# A nanobody against a bacterial DUF6378 protein

The surface this nanobody covers is made of a helix, the loop that follows it, and a stretch near the C-terminus of a bacterial DUF6378 domain-containing protein. It mixes small and nonpolar side chains with histidines and charged residues. Every structure and binding outcome here is a computer prediction, not a measurement.

Target sequence: MNAPEIANKAAELVGGDRAESHGDMHQHFAHVAALWSAYLKLEQPMSVADVPHMMALLKIARTKSGSINVDDWIDGAGYLACAGEVSTKEYRR

Starting nanobody: QVQLVESGGGLVQAGGSLRLSCAASGFTFPPLAVYWYRQAPGKEREWVAAIVLRSGFTRYADSVKGRFTISRDNAKNTVYLQMNSLKPEDTAVYYCNVVSEDGPGYLKGYWGQGTQVTVSA

The two are predicted to dock like this:
């Protein structure tokens, strides 16, 4: 699978349940950020975007698992796209 | 205006119990979590407990685990800290810290003014 094919697959994944999902995605990441901040006892909570960034790092780590699964790169690219959206999109309600 | 009101502090003898309340209002975005901190004279502020409001997930400092219970009443926008088996070393000003979104992608903690808890030997 070449780089454009991987990028297109990531776009399909993040765009699947798209209109409804994007508001739900931000709220989901905010909820996970609160959970992880409480788990780690952080006085300064992590950002909403820290969540998809950390998930992307997990996917990068999986590429070193000893077997090749293209889904790791597709998922990693998808999480970075999510991180970009929550970081750049105007915040609403 | 964000408003945080702690209450329920007081003087209690060792082995006794108190229930602290943190009532929150005026937030633009729904609160996500509530933390309790405490600060004894001459010491740094200490994290005590947390609750994540959507899921009900709770976490406690080792020094209070098994003795303190954090809970919520979403209908009243209030979080409670039930403190049992109190010890003199629990003496401190207790603060609630309410975590909410503040601008795009930021989480921020908002502090109450604190309530005094004094545990006599």
């Amino acid at each position: 699978m070449n780089a454009p094919e991987i990028a297109n697959k990531a776009a399909e994944l993040v765009g699947g349940d798209r209109a409804e999902s994007h508001g739900d995605m931000h709220q989901h990441f905010a909820h996970v950020a609160a959970l992880w901040s409480a788990y780690l006892k952080l006085e300064q909570p992590m950002s909403v975007a820290d969540v998809p960034h950390m998930m992307a790092l997990l996917k990068i780590a999986r590429t070193k698992s000893g077997s090749i699964n293209v889904d790791d790169w597709i998922d990693g690219a998808g999480y970075l796209a999510c991180a970009g959206e929550v970081s750049t999109k105007e915040y609403r309600r | 205006q964000v408003q945080l009101v702690e209450s329920g502090g007081g003087l209690v003898q060792a082995g006794g119990s108190l229930r602290l309340s943190c009532a929150a209002s005026g937030f633009t975005f729904p609160p996500l979590a509530v933390y309790w901190y405490r600060q004894a004279p001459g010491k740094e502020r200490e994290w005590v407990a947390a609750i994540v409001l959507r899921s009900g997930f709770t976490r406690y400092a080792d020094s209070v685990k098994g003795r303190f219970t954090i809970s919520r009443d979403n209908a009243k926008n209030t979080v409670y800290l039930q403190m049992n088996s109190l010890k003199p070393e629990d003496t401190a000003v207790y603060y609630c810290n309410v975590v909410s979104e503040d601008g795009p992608g930021y989480l921020k903690g908002y502090w109450g003014q604190g309530t005094q808890v004094t545990v006599s030997a």

Residues are numbered sequentially along each chain, without an antibody numbering scheme. Each mutant is compared with the parent sequence, meaning the best design so far.

## CDR2 and its neighbouring loops

Problem: What does R59E do in CDR2?

Solution: Computed binding goes down sharply. The binder's Arg59 hydrogen-bonds to the backbone of target Tyr39 and lies against Tyr39 and Lys41. Glutamate would remove the like-charge pairing with Lys41, but cannot donate that hydrogen bond. The mutant has no reliable placement, so the cause is uncertain.

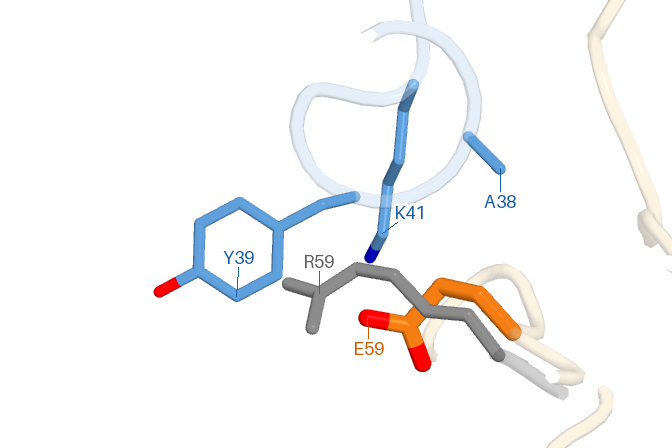
R59E, with the old side chain in gray, the new one in orange, and target Ala38, Tyr39 and Lys41 in blue. Only one of the repeated predictions is pictured each time, with dashes for its possible hydrogen bonds; the discussion ignores those that don't recur across predictions.

Problem: How do S55N and L107I fare together?

Solution: They send computed binding far down. In the parent, Ser55 hydrogen-bonds to target His31, and CDR3's Leu107 rests on target Ala33 and Pro45. Both swaps look mild, yet the model cannot dock the mutant confidently, and neither can be blamed alone.

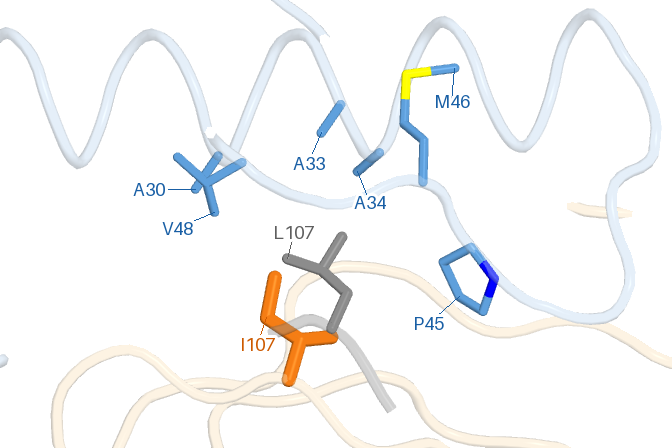
L107I, laid onto the earlier design's pose, near target Ala33 and Pro45.

Problem: What about F57M with E101H?

Solution: Again computed binding drops steeply. The binder's Phe57 covers target Leu35 and Ala38, while its Glu101 hydrogen-bonds to target His26 and Tyr91. The pair removes an aromatic ring and a negative charge at once, leaving no trustworthy complex to inspect.

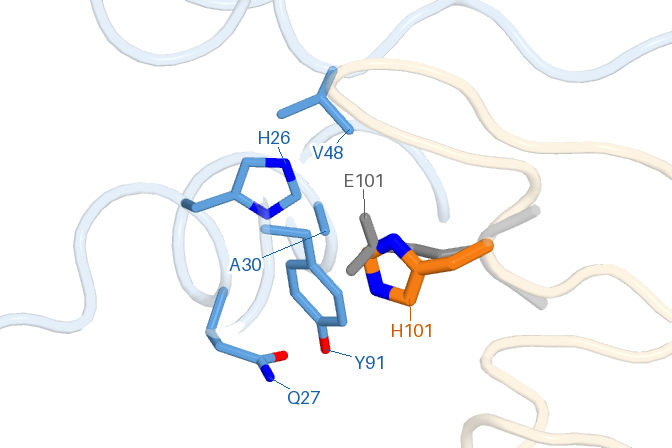
E101H near target His26 and Tyr91.

Problem: And F57L alone?

Solution: The fall in computed binding is large, and the placement is uncertain. Leucine is still hydrophobic, so the patch at target Leu35 and Ala38 probably needs the reach or flat face of phenylalanine.

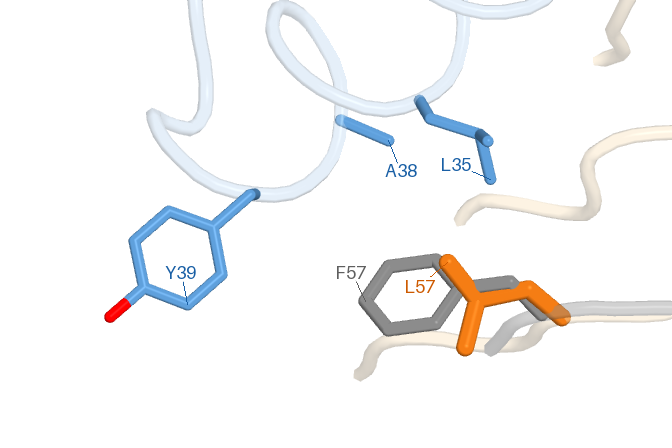
F57L beside target Leu35, Ala38 and Tyr39.

Problem: What follows from L32N in CDR1?

Solution: Computed binding goes far down, with no dependable docking. The binder's Leu32 only grazes target Ala30 and Ala34, so contacts hardly explain it. The leucine may help shape its own loop.

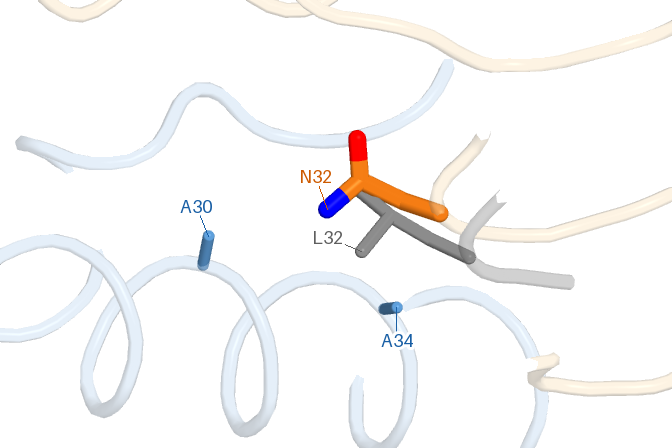
L32N beside target Ala30 and Ala34.

## CDR3 and the flanking contacts

Problem: What happens with Y35I and P104Y?

Solution: Computed binding goes up, and this mutant becomes the parent sequence. The binder's Tyr35 lay against target Ala38, whereas Ile35 makes no steady contact. In CDR3, Pro104 met target Tyr91, whereas Tyr104 just brushes Glu90.

The gains appear elsewhere: the binder's Phe29 reaches target Arg92, its Glu101 reaches target Ala30, and its Tyr60 backbone hydrogen-bonds to target Lys41. The nanobody may be settling differently, though neither swap is isolated.

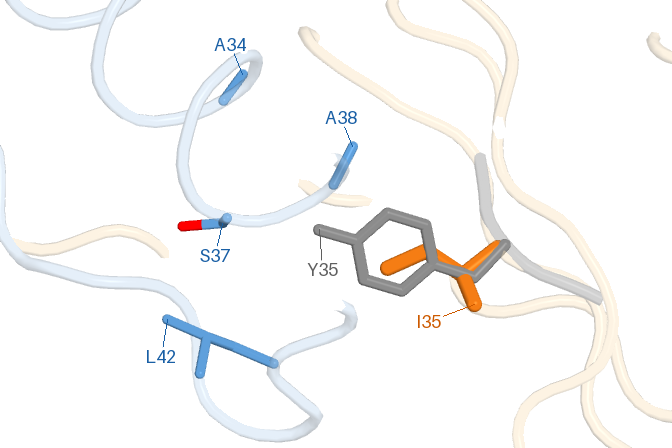
Y35I near target Ala38 and Leu42.

Problem: Where do V99A and E101K take the new parent?

Solution: Far down in computed binding, to a complex the model cannot settle. The binder's Val99 only skims target Pro45, but its Glu101 hydrogen-bonds to target His26. A positive charge may suit that site poorly, although the smaller residue at 99 could also matter.

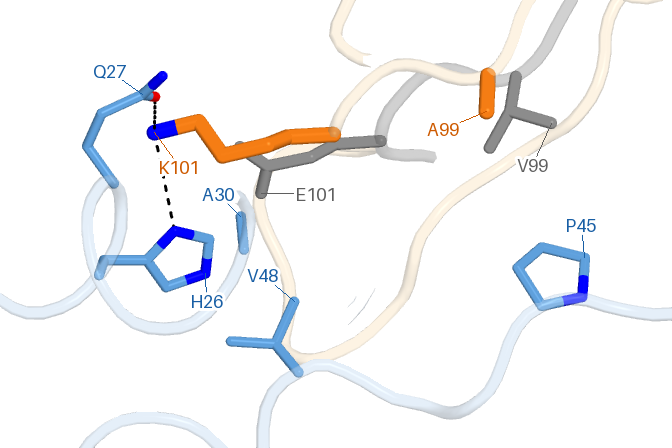
E101K and V99A near target His26, Ala30 and Pro45.

Problem: What do G103E and G105W do to CDR3?

Solution: Computed binding plunges, and no convincing placement remains. The binder's Gly103 sits lightly by target Glu90 and Tyr91, and Gly105 forms a backbone-to-backbone hydrogen bond with target Val48. Glycine permits tight turns and close approach, which larger residues may prevent.

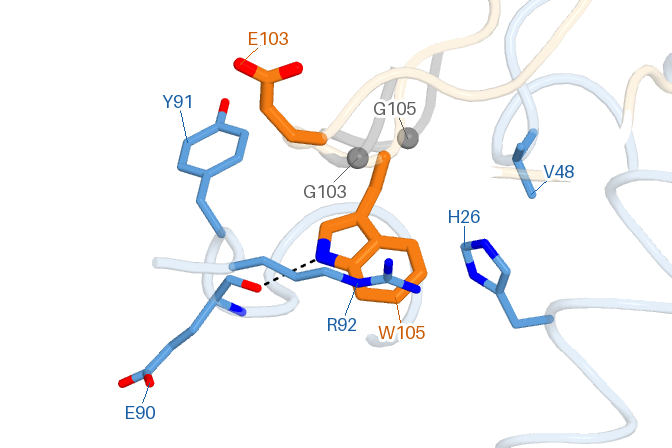
G105W and G103E near target Val48, Glu90 and Tyr91.

Problem: What does R59E do in the current parent?

Solution: This time computed binding holds about level, and the swap is not kept. The binder's Glu59 still meets target Lys41 but gives up Ala38, Tyr39 and the hydrogen bond. Relief of charge repulsion may offset those losses. The cost of a swap evidently depends on the surrounding sequence.

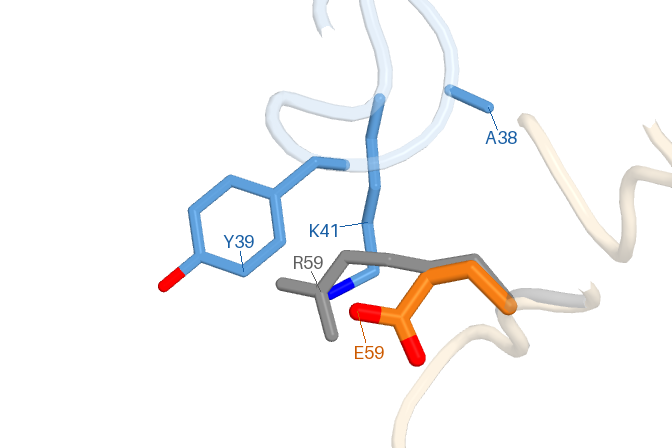
R59E beside target Ala38, Tyr39 and Lys41.

## CDR1 and the helix face

Problem: How does CDR1 respond to F29L and A33L?

Solution: Computed binding rises, and both swaps enter the parent sequence. The binder's Leu29 keeps target Tyr91 and trades Arg92 for Arg93. Its Leu33 brushes target Ala34, Ser37 and Ala38, where alanine brushed only Ala34, perhaps filling space over these small residues.

Meanwhile the binder's Glu101 shifts from target Ala30 to Val48, and its Leu107 leaves target Ala33. The credit belongs to the pair.

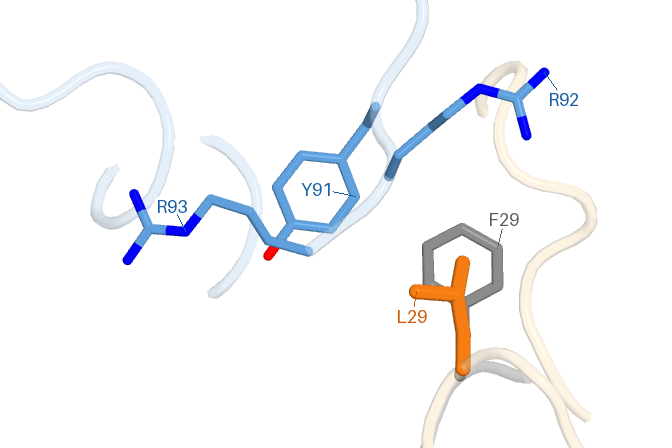
F29L beside target Tyr91, Arg92 and Arg93.

Problem: What comes of Y104W with L107F?

Solution: Computed binding goes down. The binder's Trp104 adds target Lys89 to Glu90, and Phe107 adds target Ala33 and Ala34 to Pro45. However, the binder's Leu32 loses target Ala30. The larger rings touch more, but may nudge CDR1 out of place.

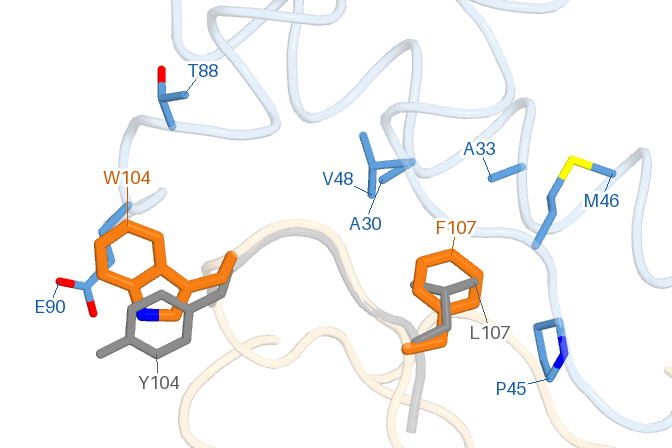
L107F and Y104W near target Ala33, Pro45 and Glu90.

Problem: What is the effect of R54S in CDR2?

Solution: It lowers computed binding. The binder's Arg54 lay against target His31. Ser54 hydrogen-bonds to that histidine, but neighbouring Ser55 loses its own bond to it. One bond merely replaces another, and the long side chain's cover is probably missed.

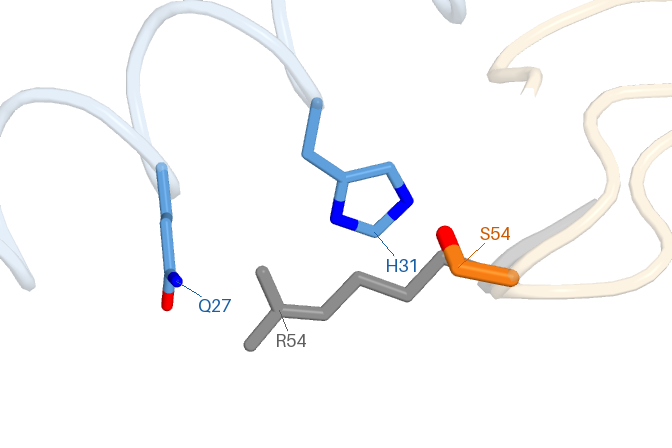
R54S near target Gln27 and His31.

Problem: How about L29N with I35F?

Solution: Down goes computed binding. The binder's polar Asn29 keeps only faint contact with target Tyr91 and Arg93, while Phe35 settles against target Ala38 and Leu42.

Binder residues 33 and 107 gain contacts, including a backbone hydrogen bond from Leu107 to target Met46. But the binder's Leu32 loses target Ala30, Arg59 loses Ala38, and Tyr60 loses its bond to Lys41. Those losses apparently outweigh the gains.

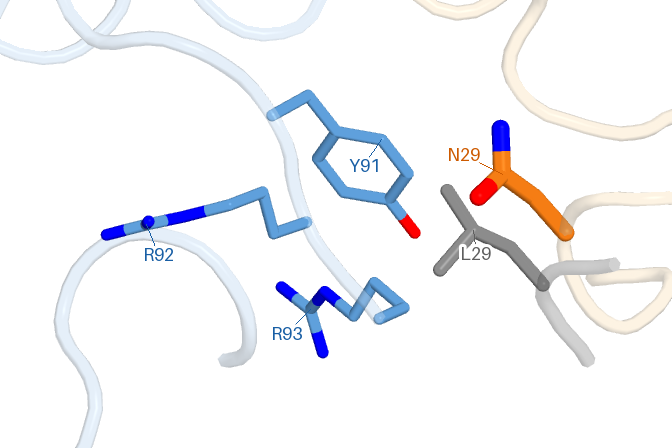
L29N beside target Tyr91 and Arg93.

## Around the target's loops

Problem: What do E101L and L107T bring?

Solution: Computed binding stays about the same, and the parent stands. The binder's Leu101 gives up the hydrogen bond to target His26 but lies against His26, Ala30 and Tyr91. Thr107 only grazes target Pro45 and Met46.

The binder's Leu33 also gains Pro45, and its Tyr37 hydrogen-bonds to the backbone of target Glu43. With these partners, Glu101 is replaceable.

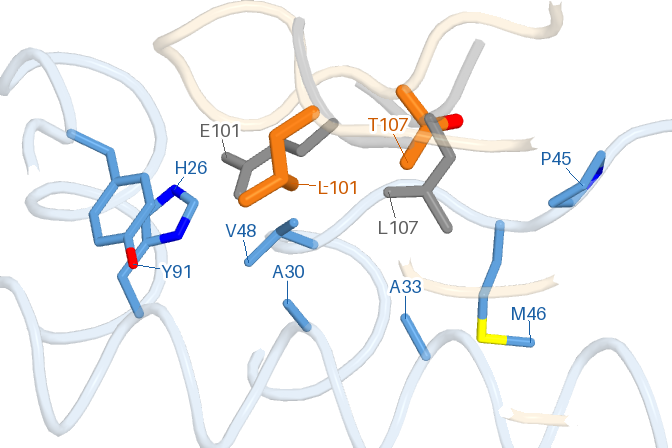
E101L and L107T near target His26, Ala30, Pro45 and Tyr91.

Problem: What results from V52T and Y104F?

Solution: A decline in computed binding. The binder's Thr52 still meets target Ala34 and Leu35, and Phe104 still meets target Glu90. Its Leu107 gains target Ala33, but Leu29 loses target Arg93, and Gly103 loses a backbone hydrogen bond with target Tyr91. Either adding a hydroxyl at a nonpolar patch or removing one near a glutamate could be responsible.

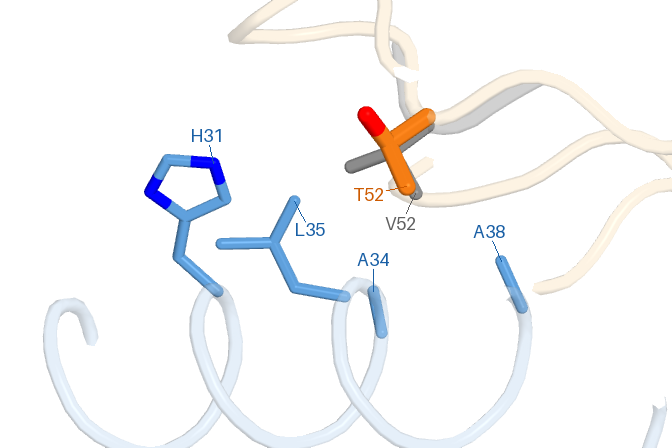
V52T beside target Ala34 and Leu35.

Problem: How do L29W and I35L perform?

Solution: Computed binding falls a long way. The binder's Trp29 loses target Arg93 and scarcely reaches Tyr91, and Leu35 has no steady partner. CDR3 loosens too: Glu101 leaves target Val48, Tyr104 leaves Glu90, and Gly103 loses its bond with Tyr91. The bulky tryptophan may disturb this corner, though it is not tested alone.

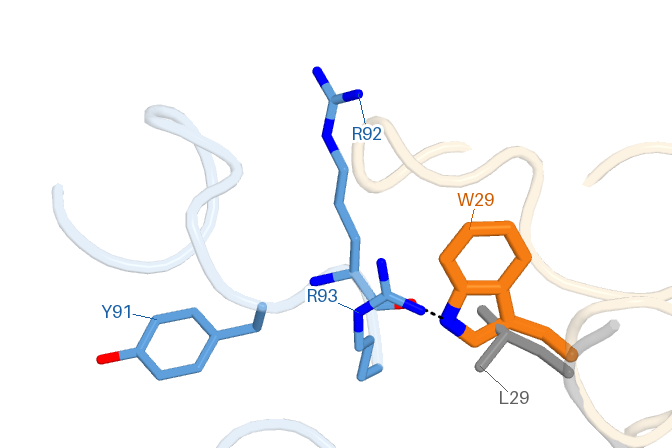
L29W beside target Tyr91 and Arg93.

Problem: What does L107V do by itself?

Solution: Computed binding goes up, and the swap is kept. Where the binder's Leu107 rested on target Pro45 alone, Val107 lies along Pro45, Met46 and Ser47. The binder's Leu33 gains Pro45 and its Tyr104 gains target Thr88 and Lys89, although Leu29 loses Arg93. A shorter nonpolar side chain seems to let CDR3 sit closer.

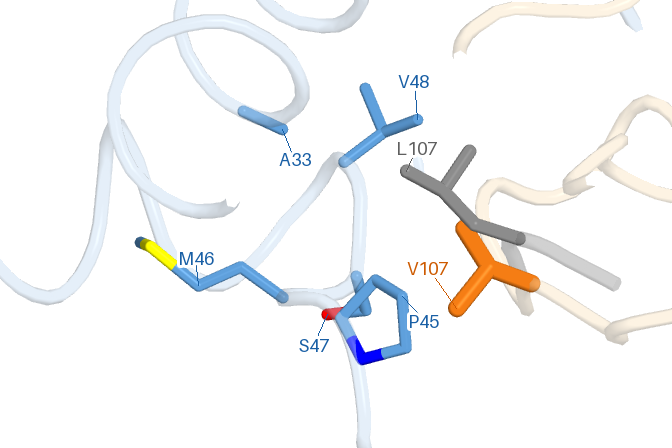
L107V beside target Pro45, Met46 and Ser47.

## The whole interface

This last mutant is the best overall, carrying F29L, A33L, Y35I, P104Y and L107V. Its computed binding is far above that of the start, and its predicted interface is moderately confident.

Final nanobody: QVQLVESGGGLVQAGGSLRLSCAASGFTLPPLLVIWYRQAPGKEREWVAAIVLRSGFTRYADSVKGRFTISRDNAKNTVYLQMNSLKPEDTAVYYCNVVSEDGYGYVKGYWGQGTQVTVSA

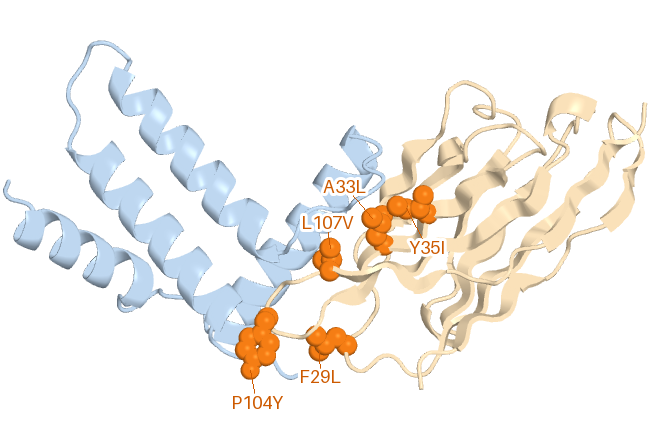
The final complex, with the target in pale blue, the binder in pale orange, and side chains that differ from the start as orange spheres.

On the target's helix, the predictions favor nonpolar cover: binder Phe57 and Val52 around target Leu35, with Leu32 by target Ala30. Target His31 is best served by the binder's long Arg54 together with Ser55's hydrogen bond.

Along the target's loop, they favor binder Val107 and Leu33 against Pro45, and Gly105 bonding to the Val48 backbone. The framework's Arg45 forms a salt bridge with target Glu43, while its Trp47 and Tyr60 meet target Lys41. Near the target's C-terminus, the favored set is binder Leu29, Gly103 and Tyr104.

Binder positions 59 and 101 allow some change, depending on their company. The predictions argue against leucine at 57, asparagine at 32 and serine at 54. On the weaker evidence of paired swaps, they also discourage replacing the glycines at 103 and 105, putting lysine or histidine at 101, or placing bulkier rings at 29, 104 and 107.